Engineer: A phenylalanine stands out at this site, on a strand beside helices rich in charged side chains. It belongs to our target, a BART domain-containing protein from Bacteroidota.

The target sequence is: MIVVKVTYSVHDDYVHMNKKMIESFLKDFRKLDGTQFLYTILQGGESNTFVHISQYKNKEIQDQLLRIPSFVLFQEQRDKNLAVEPKIEFMNFIGSSNDPF

The starting nanobody is: EVQLVESGGGLVQAGGFLRLSCELRGSVFSAYGMAWFRQAPGKEREFVAGMFFEAYYAEFVKGRFTISRDNAKSTVYLQMSSLKPEDTAIYFCARSRAWYSVSPTTDYYYWGRGTQVTVSS

The two are predicted to dock like this:
Amino acid sequence: MIVVKVTYSVHDDYVHMNKKMIESFLKDFRKLDGTQFLYTILQGGESNTFVHISQYKNKEIQDQLLRIPSFVLFQEQRDKNLAVEPKIEFMNFIGSSNDPF
Amino acid sequence: EVQLVESGGGLVQAGGFLRLSCELRGSVFSAYGMAWFRQAPGKEREFVAGMFFEAYYAEFVKGRFTISRDNAKSTVYLQMSSLKPEDTAIYFCARSRAWYSVSPTTDYYYWGRGTQVTVSS
């Protein structure tokens, strides 16, 4: 299992569009086998800060999601509108109250 | 505009060393995989090394090259040692389209203009 946490902030005037881009790639992620990954996006206490927590069964599943065109477009547009660059942390899974996979 | 600017190429004797640098401008560096490719005259462009958090090396380097990155400088490096005449090529820097593990088959979207490395016997 691969677990990644990404924290970033966008410019305030991009917050709405960032959410729209997230909705777009989540629509495409929902077409995939949901037993192989979990992708969670959270908004921080400050409205322009976002946390993405993702869990993948393996590297092949991670690579599949990261290649999806709507996700790539999200990254390209977010990167032009950053207030704080992404911090990427690889993590070890301990457990959850429900085990979706 | 996204730009990759290679430097550090040149002429070196066999057994020598070079350090190539590639600065990424106009894009977030820390979130993306970076790689080095090379192309010798009359040959296809080939993967040399790539790095996201961990490094991946082509078999022909056999520990002679080391890839590293400095996120504060938005720069990826290729430390080349024990150079051979067959290492003579144009060396290109590339950034992945999306972040993930780097490999020869990763989708590298942005490319530099290259820097010439010439190894004389």

Analyst: Every structure and binding effect here is computed, and none is measured. Numbering is sequential along each chain, with no antibody scheme. Swaps are always in the binder, and each mutant is compared with the running best. That begins as the starting design, whose pose is uncertain.

Engineer: Is Y100F, in CDR3, expected to enhance or reduce affinity?

Analyst: Expected to reduce it. The swap removes a hydroxyl, but neither version has a reliable pose, so contacts cannot explain why.

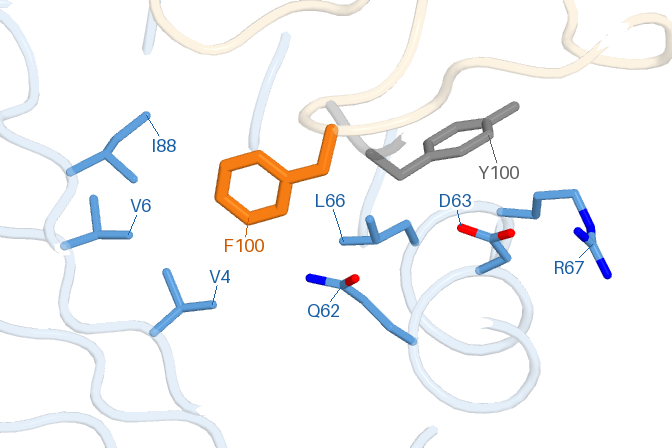
Y100F near target V4, Q62, L66 and I88, with the old side chain gray, the new one orange and target residues blue. In every panel, a dashed line is a polar contact in that particular model; the text counts only contacts that most of the models share.

Engineer: With Y32A/T105S, is binding tightened or loosened?

Analyst: Loosened, the predictions suggest. CDR1 loses a ring and CDR3 a methyl group. The pose stays uncertain, and neither swap can be singled out.

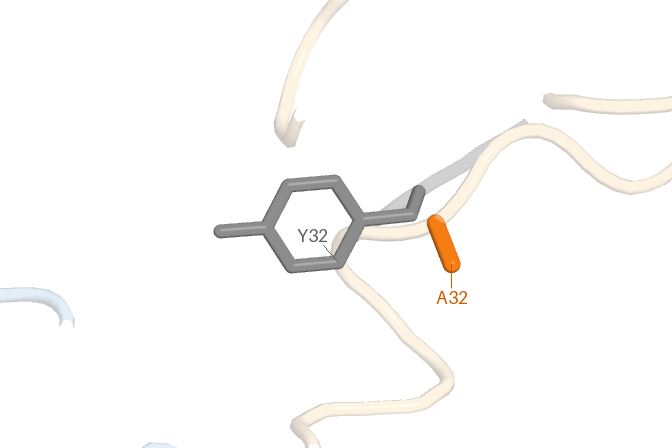
Y32A, with the old binder laid onto the new pose and no target residue near enough to draw.

Engineer: Does R97L raise, lower or preserve binding?

Analyst: It raises predicted binding and becomes the running best. A credible pose emerges, with this CDR3 leucine against target R67 and V72 and its backbone hydrogen-bonded to Q75. Leucine probably suits that helical patch by covering nonpolar surface without bringing a positive charge near R67.

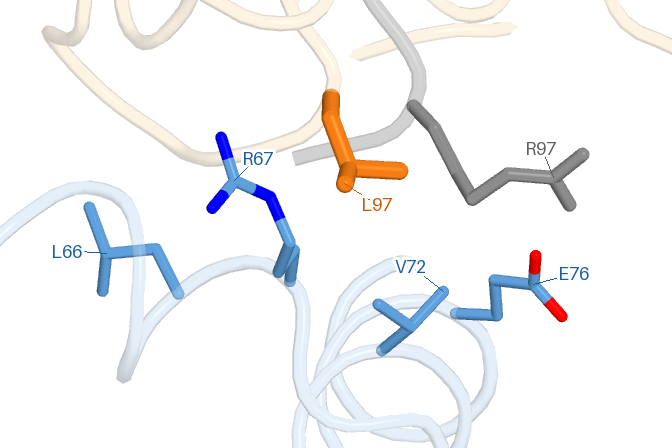
R97L with target L66, R67, V72 and E76.

Engineer: Consider A31S/A98P. What happens to binding?

Analyst: The model lowers it. Binder A31 in CDR1 grazes target P86 and I88, while A98 in CDR3 rests on target L66. The mutant has no dependable pose. Either added polarity or proline's backbone constraint could be responsible.

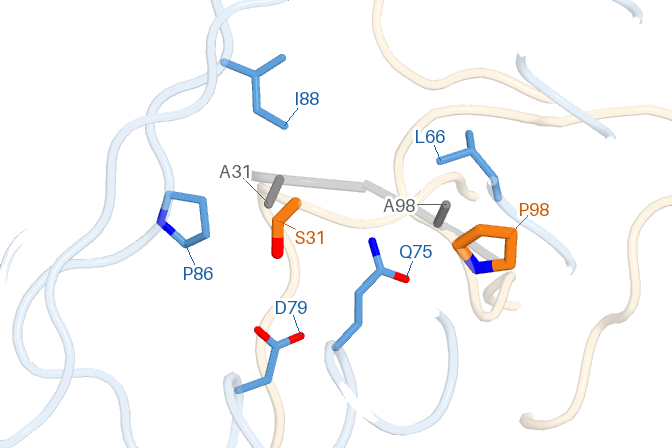
A31S/A98P with target L66, P86 and I88.

Engineer: Is L97T a gain, a loss or neutral?

Analyst: A predicted loss, and the pose becomes uncertain. Threonine is shorter and more polar, so it may fail to cover target R67 and V72 as leucine does.

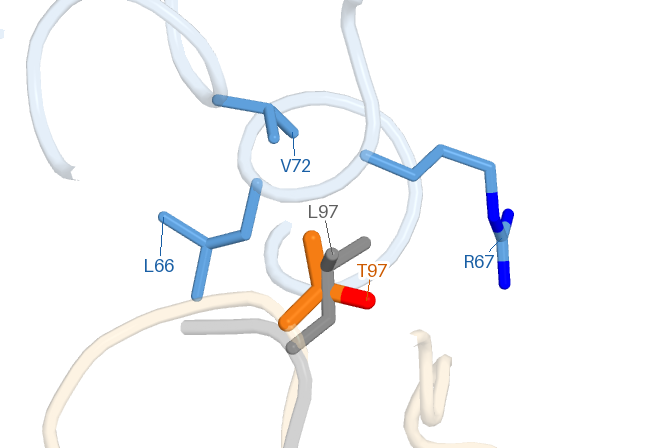
L97T with target L66, R67 and V72.

Engineer: Should we expect Y32N to enhance or reduce affinity?

Analyst: Expect a large reduction. The CDR1 tyrosine both lies against target D79 and hydrogen-bonds to it, whereas the mutant has no trustworthy pose. Asparagine can form hydrogen bonds, but presumably lacks the reach and surface.

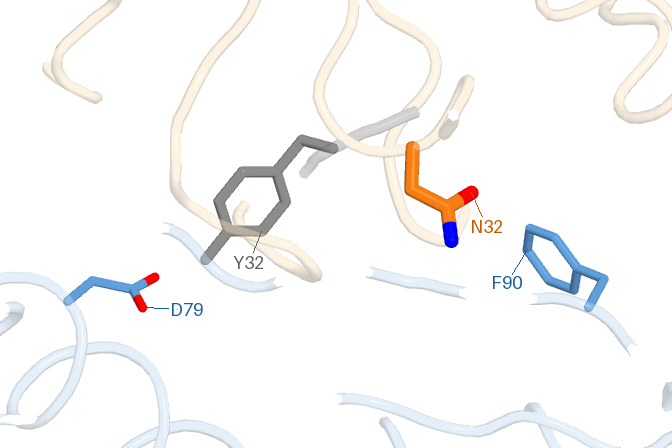
Y32N with target D79 and F90.

Engineer: Does W99E tighten or loosen binding?

Analyst: It tightens it in the model and is carried forward. The CDR3 tryptophan spreads over target V6, Y8, R78, L82, P86 and I88 and hydrogen-bonds to D79. Glutamate keeps the V6 and I88 contacts and a backbone hydrogen bond to Q75, and forms a salt bridge with R78. That charge pairing apparently outweighs the lost packing.

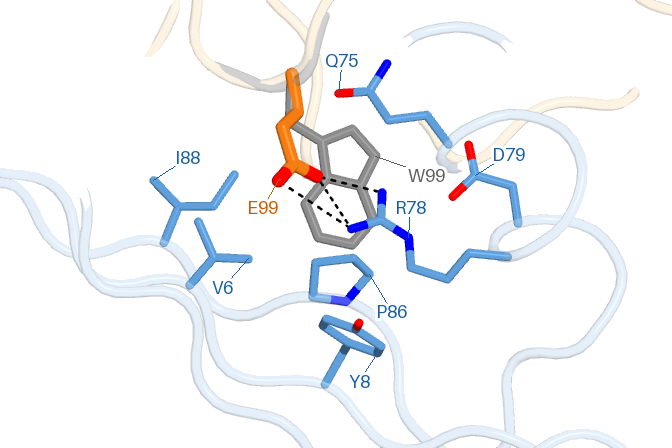
W99E with target V6, Q75, R78, D79 and I88.

Engineer: Indicate whether F52D raises, lowers or preserves binding.

Analyst: It lowers predicted binding. The CDR2 ring sits on target I88 and F90, the strand phenylalanine, while aspartate only brushes F90. A short, charged group seems a poor match for this hydrophobic surface.

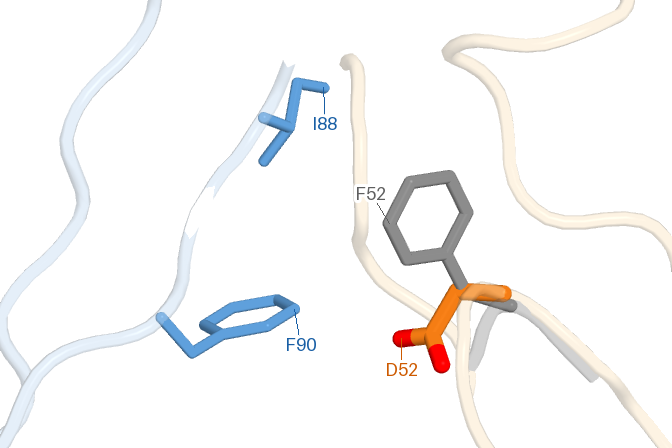
F52D with target I88 and F90.

Engineer: Consider V28L/S101K. Which way does binding move?

Analyst: Sharply up, as computed, making this the running best. In CDR1, valine contacts target D79, and leucine extends to E85 and P86 too. In CDR3, serine hardly meets target K59 and D63, whereas lysine forms a salt bridge with D63, hydrogen-bonds to Q62 and lies along Q62 and L66. Longer reach may help at both positions, but this mutant cannot apportion the credit.

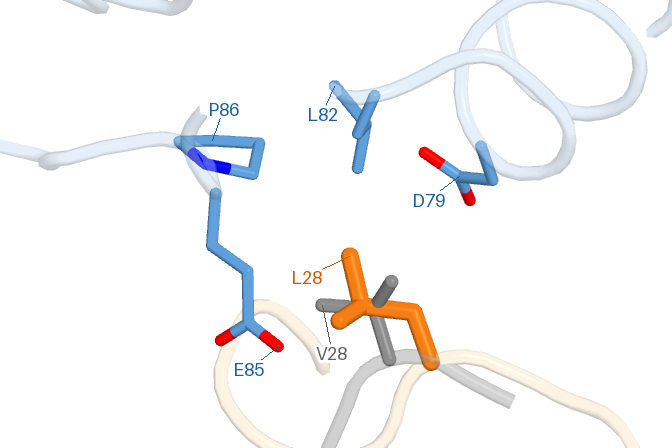
V28L with target D79, L82, E85 and P86.

Engineer: Label L28Y/A98P as gain, loss or neutral.

Analyst: A large predicted loss, with no reliable pose. Tyrosine may crowd leucine's place by target D79, E85 and P86, or proline may distort CDR3 over target L66. Both mutants containing A98P fare badly, but neither isolates it.

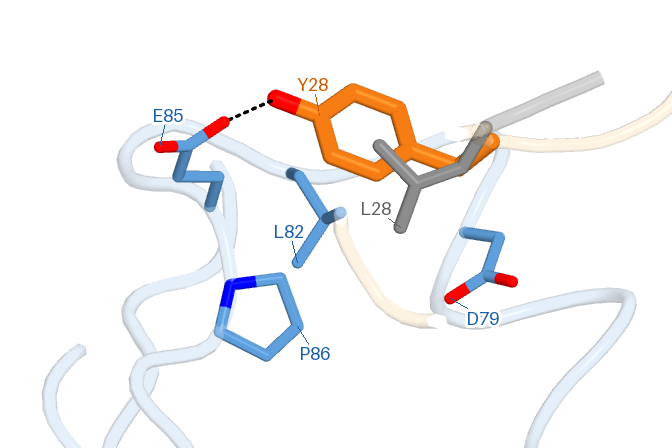
L28Y with target D79, L82, E85 and P86.

Engineer: Is D107G expected to enhance or reduce affinity?

Analyst: Expected to reduce it. The CDR3 aspartate forms a salt bridge with target R67, which glycine scarcely touches. Binder T105 gains a backbone hydrogen bond to R67, but binder Y32 and E99 lose contacts with target Q75. The charge pair probably helps seat the loop.

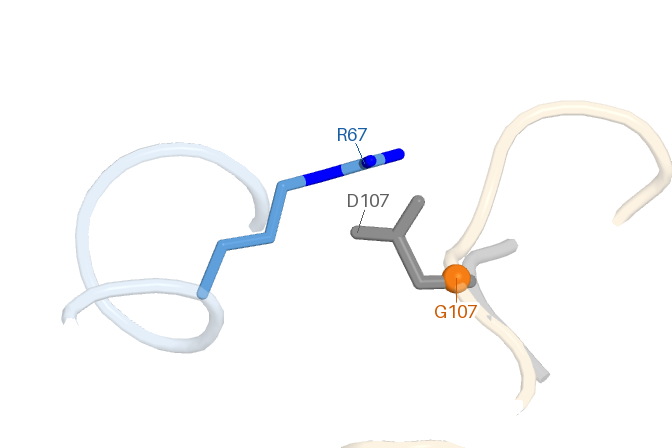
D107G with target R67.

Engineer: With F53Y/Y109A, is binding tightened or loosened?

Analyst: Tightened, by the look of the prediction, and both swaps stay. In CDR2, tyrosine keeps phenylalanine's contact with target F90, adds I88 and hydrogen-bonds to the I88 backbone. In CDR3, alanine gives up a hydrogen bond to target E76, while binder T105 gains one to target K59. The new hydroxyl plausibly helps, though neither swap is tested alone.

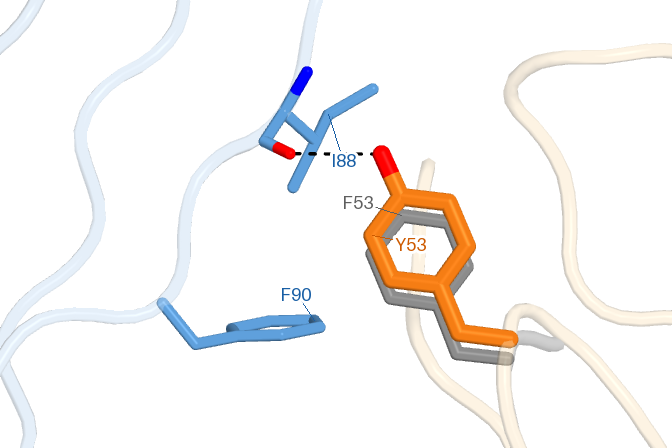
F53Y with target I88 and F90.

Engineer: Does F52K raise, lower or preserve binding?

Analyst: It lowers predicted binding greatly. Lysine finds no lasting contact where the ring covers target I88 and F90. Binder Y53 also loses its bond to the I88 backbone, and binder E99 its packing on target Q75. With either charge faring badly, the likely need is hydrophobic coverage.

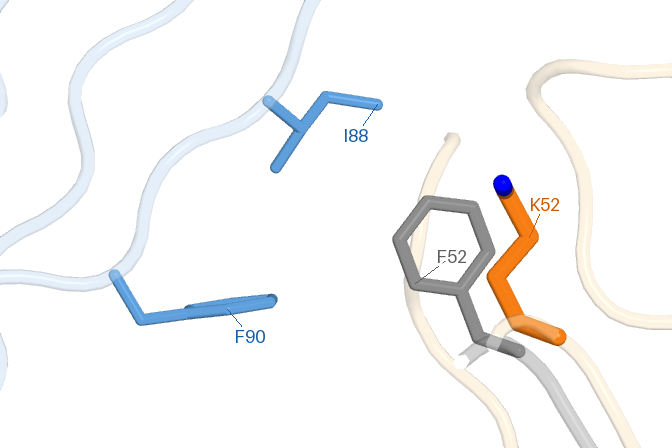
F52K with target I88 and F90.

Engineer: Consider L97V/K101H. What does it do to binding?

Analyst: Predicted binding falls steeply. Valine keeps target V72 but loses R67 and the backbone bond to Q75. Histidine touches target K59, Q62, D63 and L66, but trades the D63 salt bridge for a hydrogen bond and drops the bond to Q62. Binder Y32 and T105 lose contacts too. Either swap may be to blame.

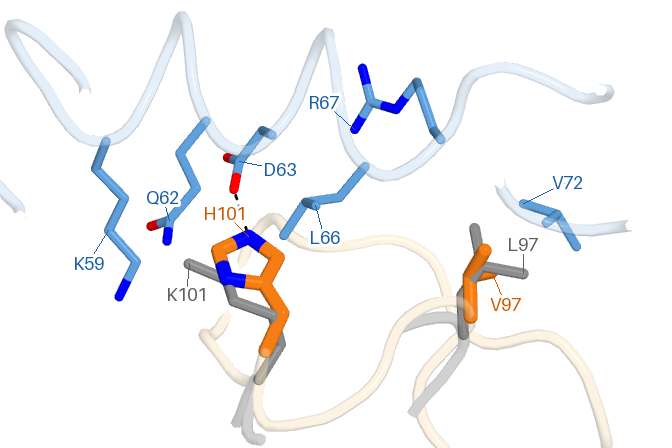
L97V/K101H with target Q62, D63, L66, R67 and V72.

Engineer: Is S30W a gain, a loss or neutral?

Analyst: A large loss in the model. The CDR1 serine hydrogen-bonds to E85 on a target loop, and the mutant's pose is uncertain. Tryptophan removes the hydroxyl and may be too bulky there.

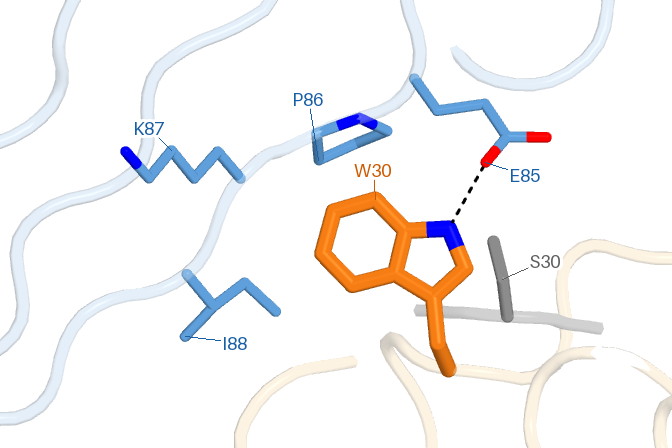
S30W with target E85, P86, K87 and I88.

Engineer: Should we expect K101S to enhance or reduce affinity?

Analyst: Expect a reduction. Serine only skims target K59, D63 and L66, losing the D63 salt bridge and Q62 hydrogen bond. Binder Y32 and L97 also lose their bonds to target Q75. This reversal isolates the lysine as a contributor, probably through both length and charge.

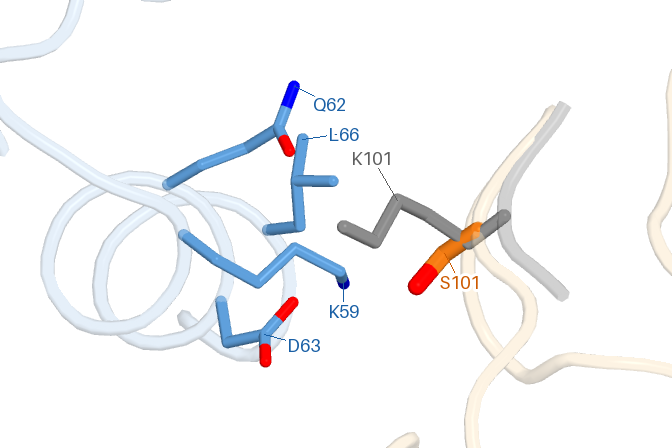
K101S with target K59, Q62, D63 and L66.

Engineer: Does F52S/K101D tighten or loosen binding?

Analyst: It loosens it greatly, as modelled. Serine abandons target I88 and F90. Aspartate keeps target L66 and pairs with K59, but sits near the like-charged D63. Binder Y100 gains a hydrogen bond to target Y56, while binder Y32 loses contacts with target Q75 and D79. Lost packing and repulsion could both contribute.

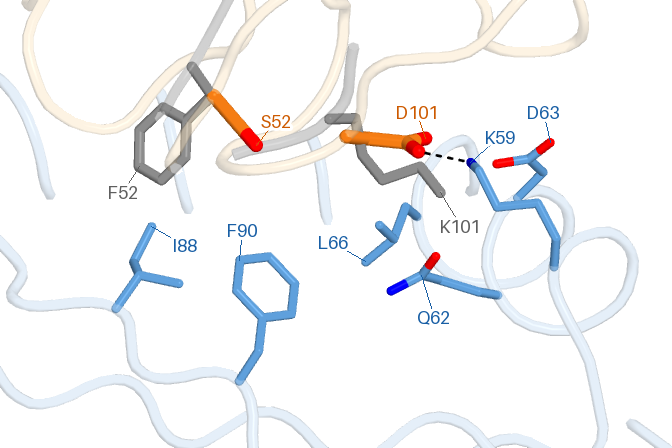
F52S/K101D with target K59, D63, L66, I88 and F90.

Engineer: Indicate whether S30K/Y32L raises, lowers or preserves binding.

Analyst: It lowers predicted binding sharply and leaves no convincing pose. The serine hydrogen-bonds to target E85, and the tyrosine to Q75 and D79. Leucine cannot make those side-chain bonds, and lysine's potential attraction to E85 does not rescue the pair. Their separate effects are unknown.

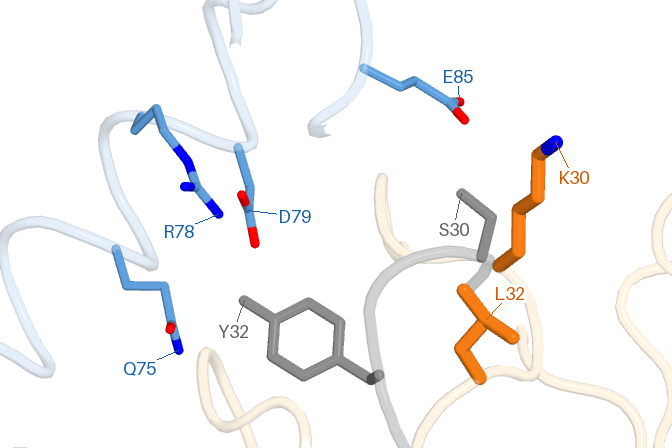
S30K/Y32L laid onto the earlier design's pose, with target Q75, R78, D79 and E85.

Engineer: Which design is best overall?

Analyst: The one carrying V28L/F53Y/R97L/W99E/S101K/Y109A. It has a confidently modelled interface and far better predicted binding than the start.

Its sequence is: EVQLVESGGGLVQAGGFLRLSCELRGSLFSAYGMAWFRQAPGKEREFVAGMFYEAYYAEFVKGRFTISRDNAKSTVYLQMSSLKPEDTAIYFCARSLAEYKVSPTTDYAYWGRGTQVTVSS

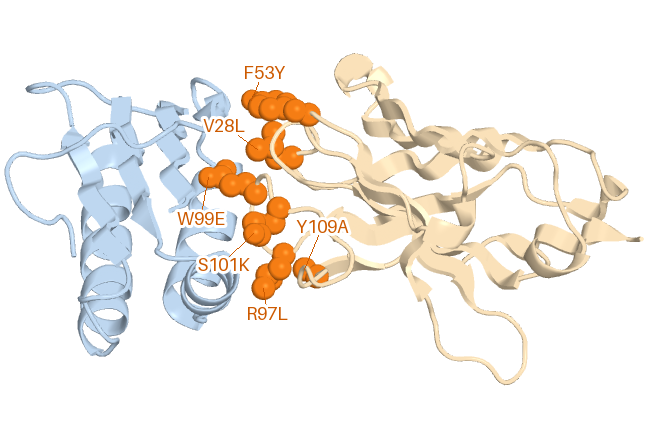
The final complex, with the target pale blue, the binder pale orange and side chains that differ from the start as orange spheres.

Engineer: So what does this target want from a binder?

Analyst: The predictions favor aromatic cover for its strands, with binder F52, Y53 and Y100 on target I88 and F90. Along its helices they favor matched charges: binder E99 to target R78, K101 to D63, and D107 to R67. Leucine suits binder position 97, against target R67 and V72, and is accommodated at 28, by target P86. Binder S30 supplies a small hydrogen-bonding group for target E85, and Y32 a ring and hydroxyl for Q75 and D79.

They disfavor charge at binder position 52, bulk at 30, and shorter side chains at 32, 97, 101 and 107. Proline at 98 is suspect, though only ever seen alongside another swap.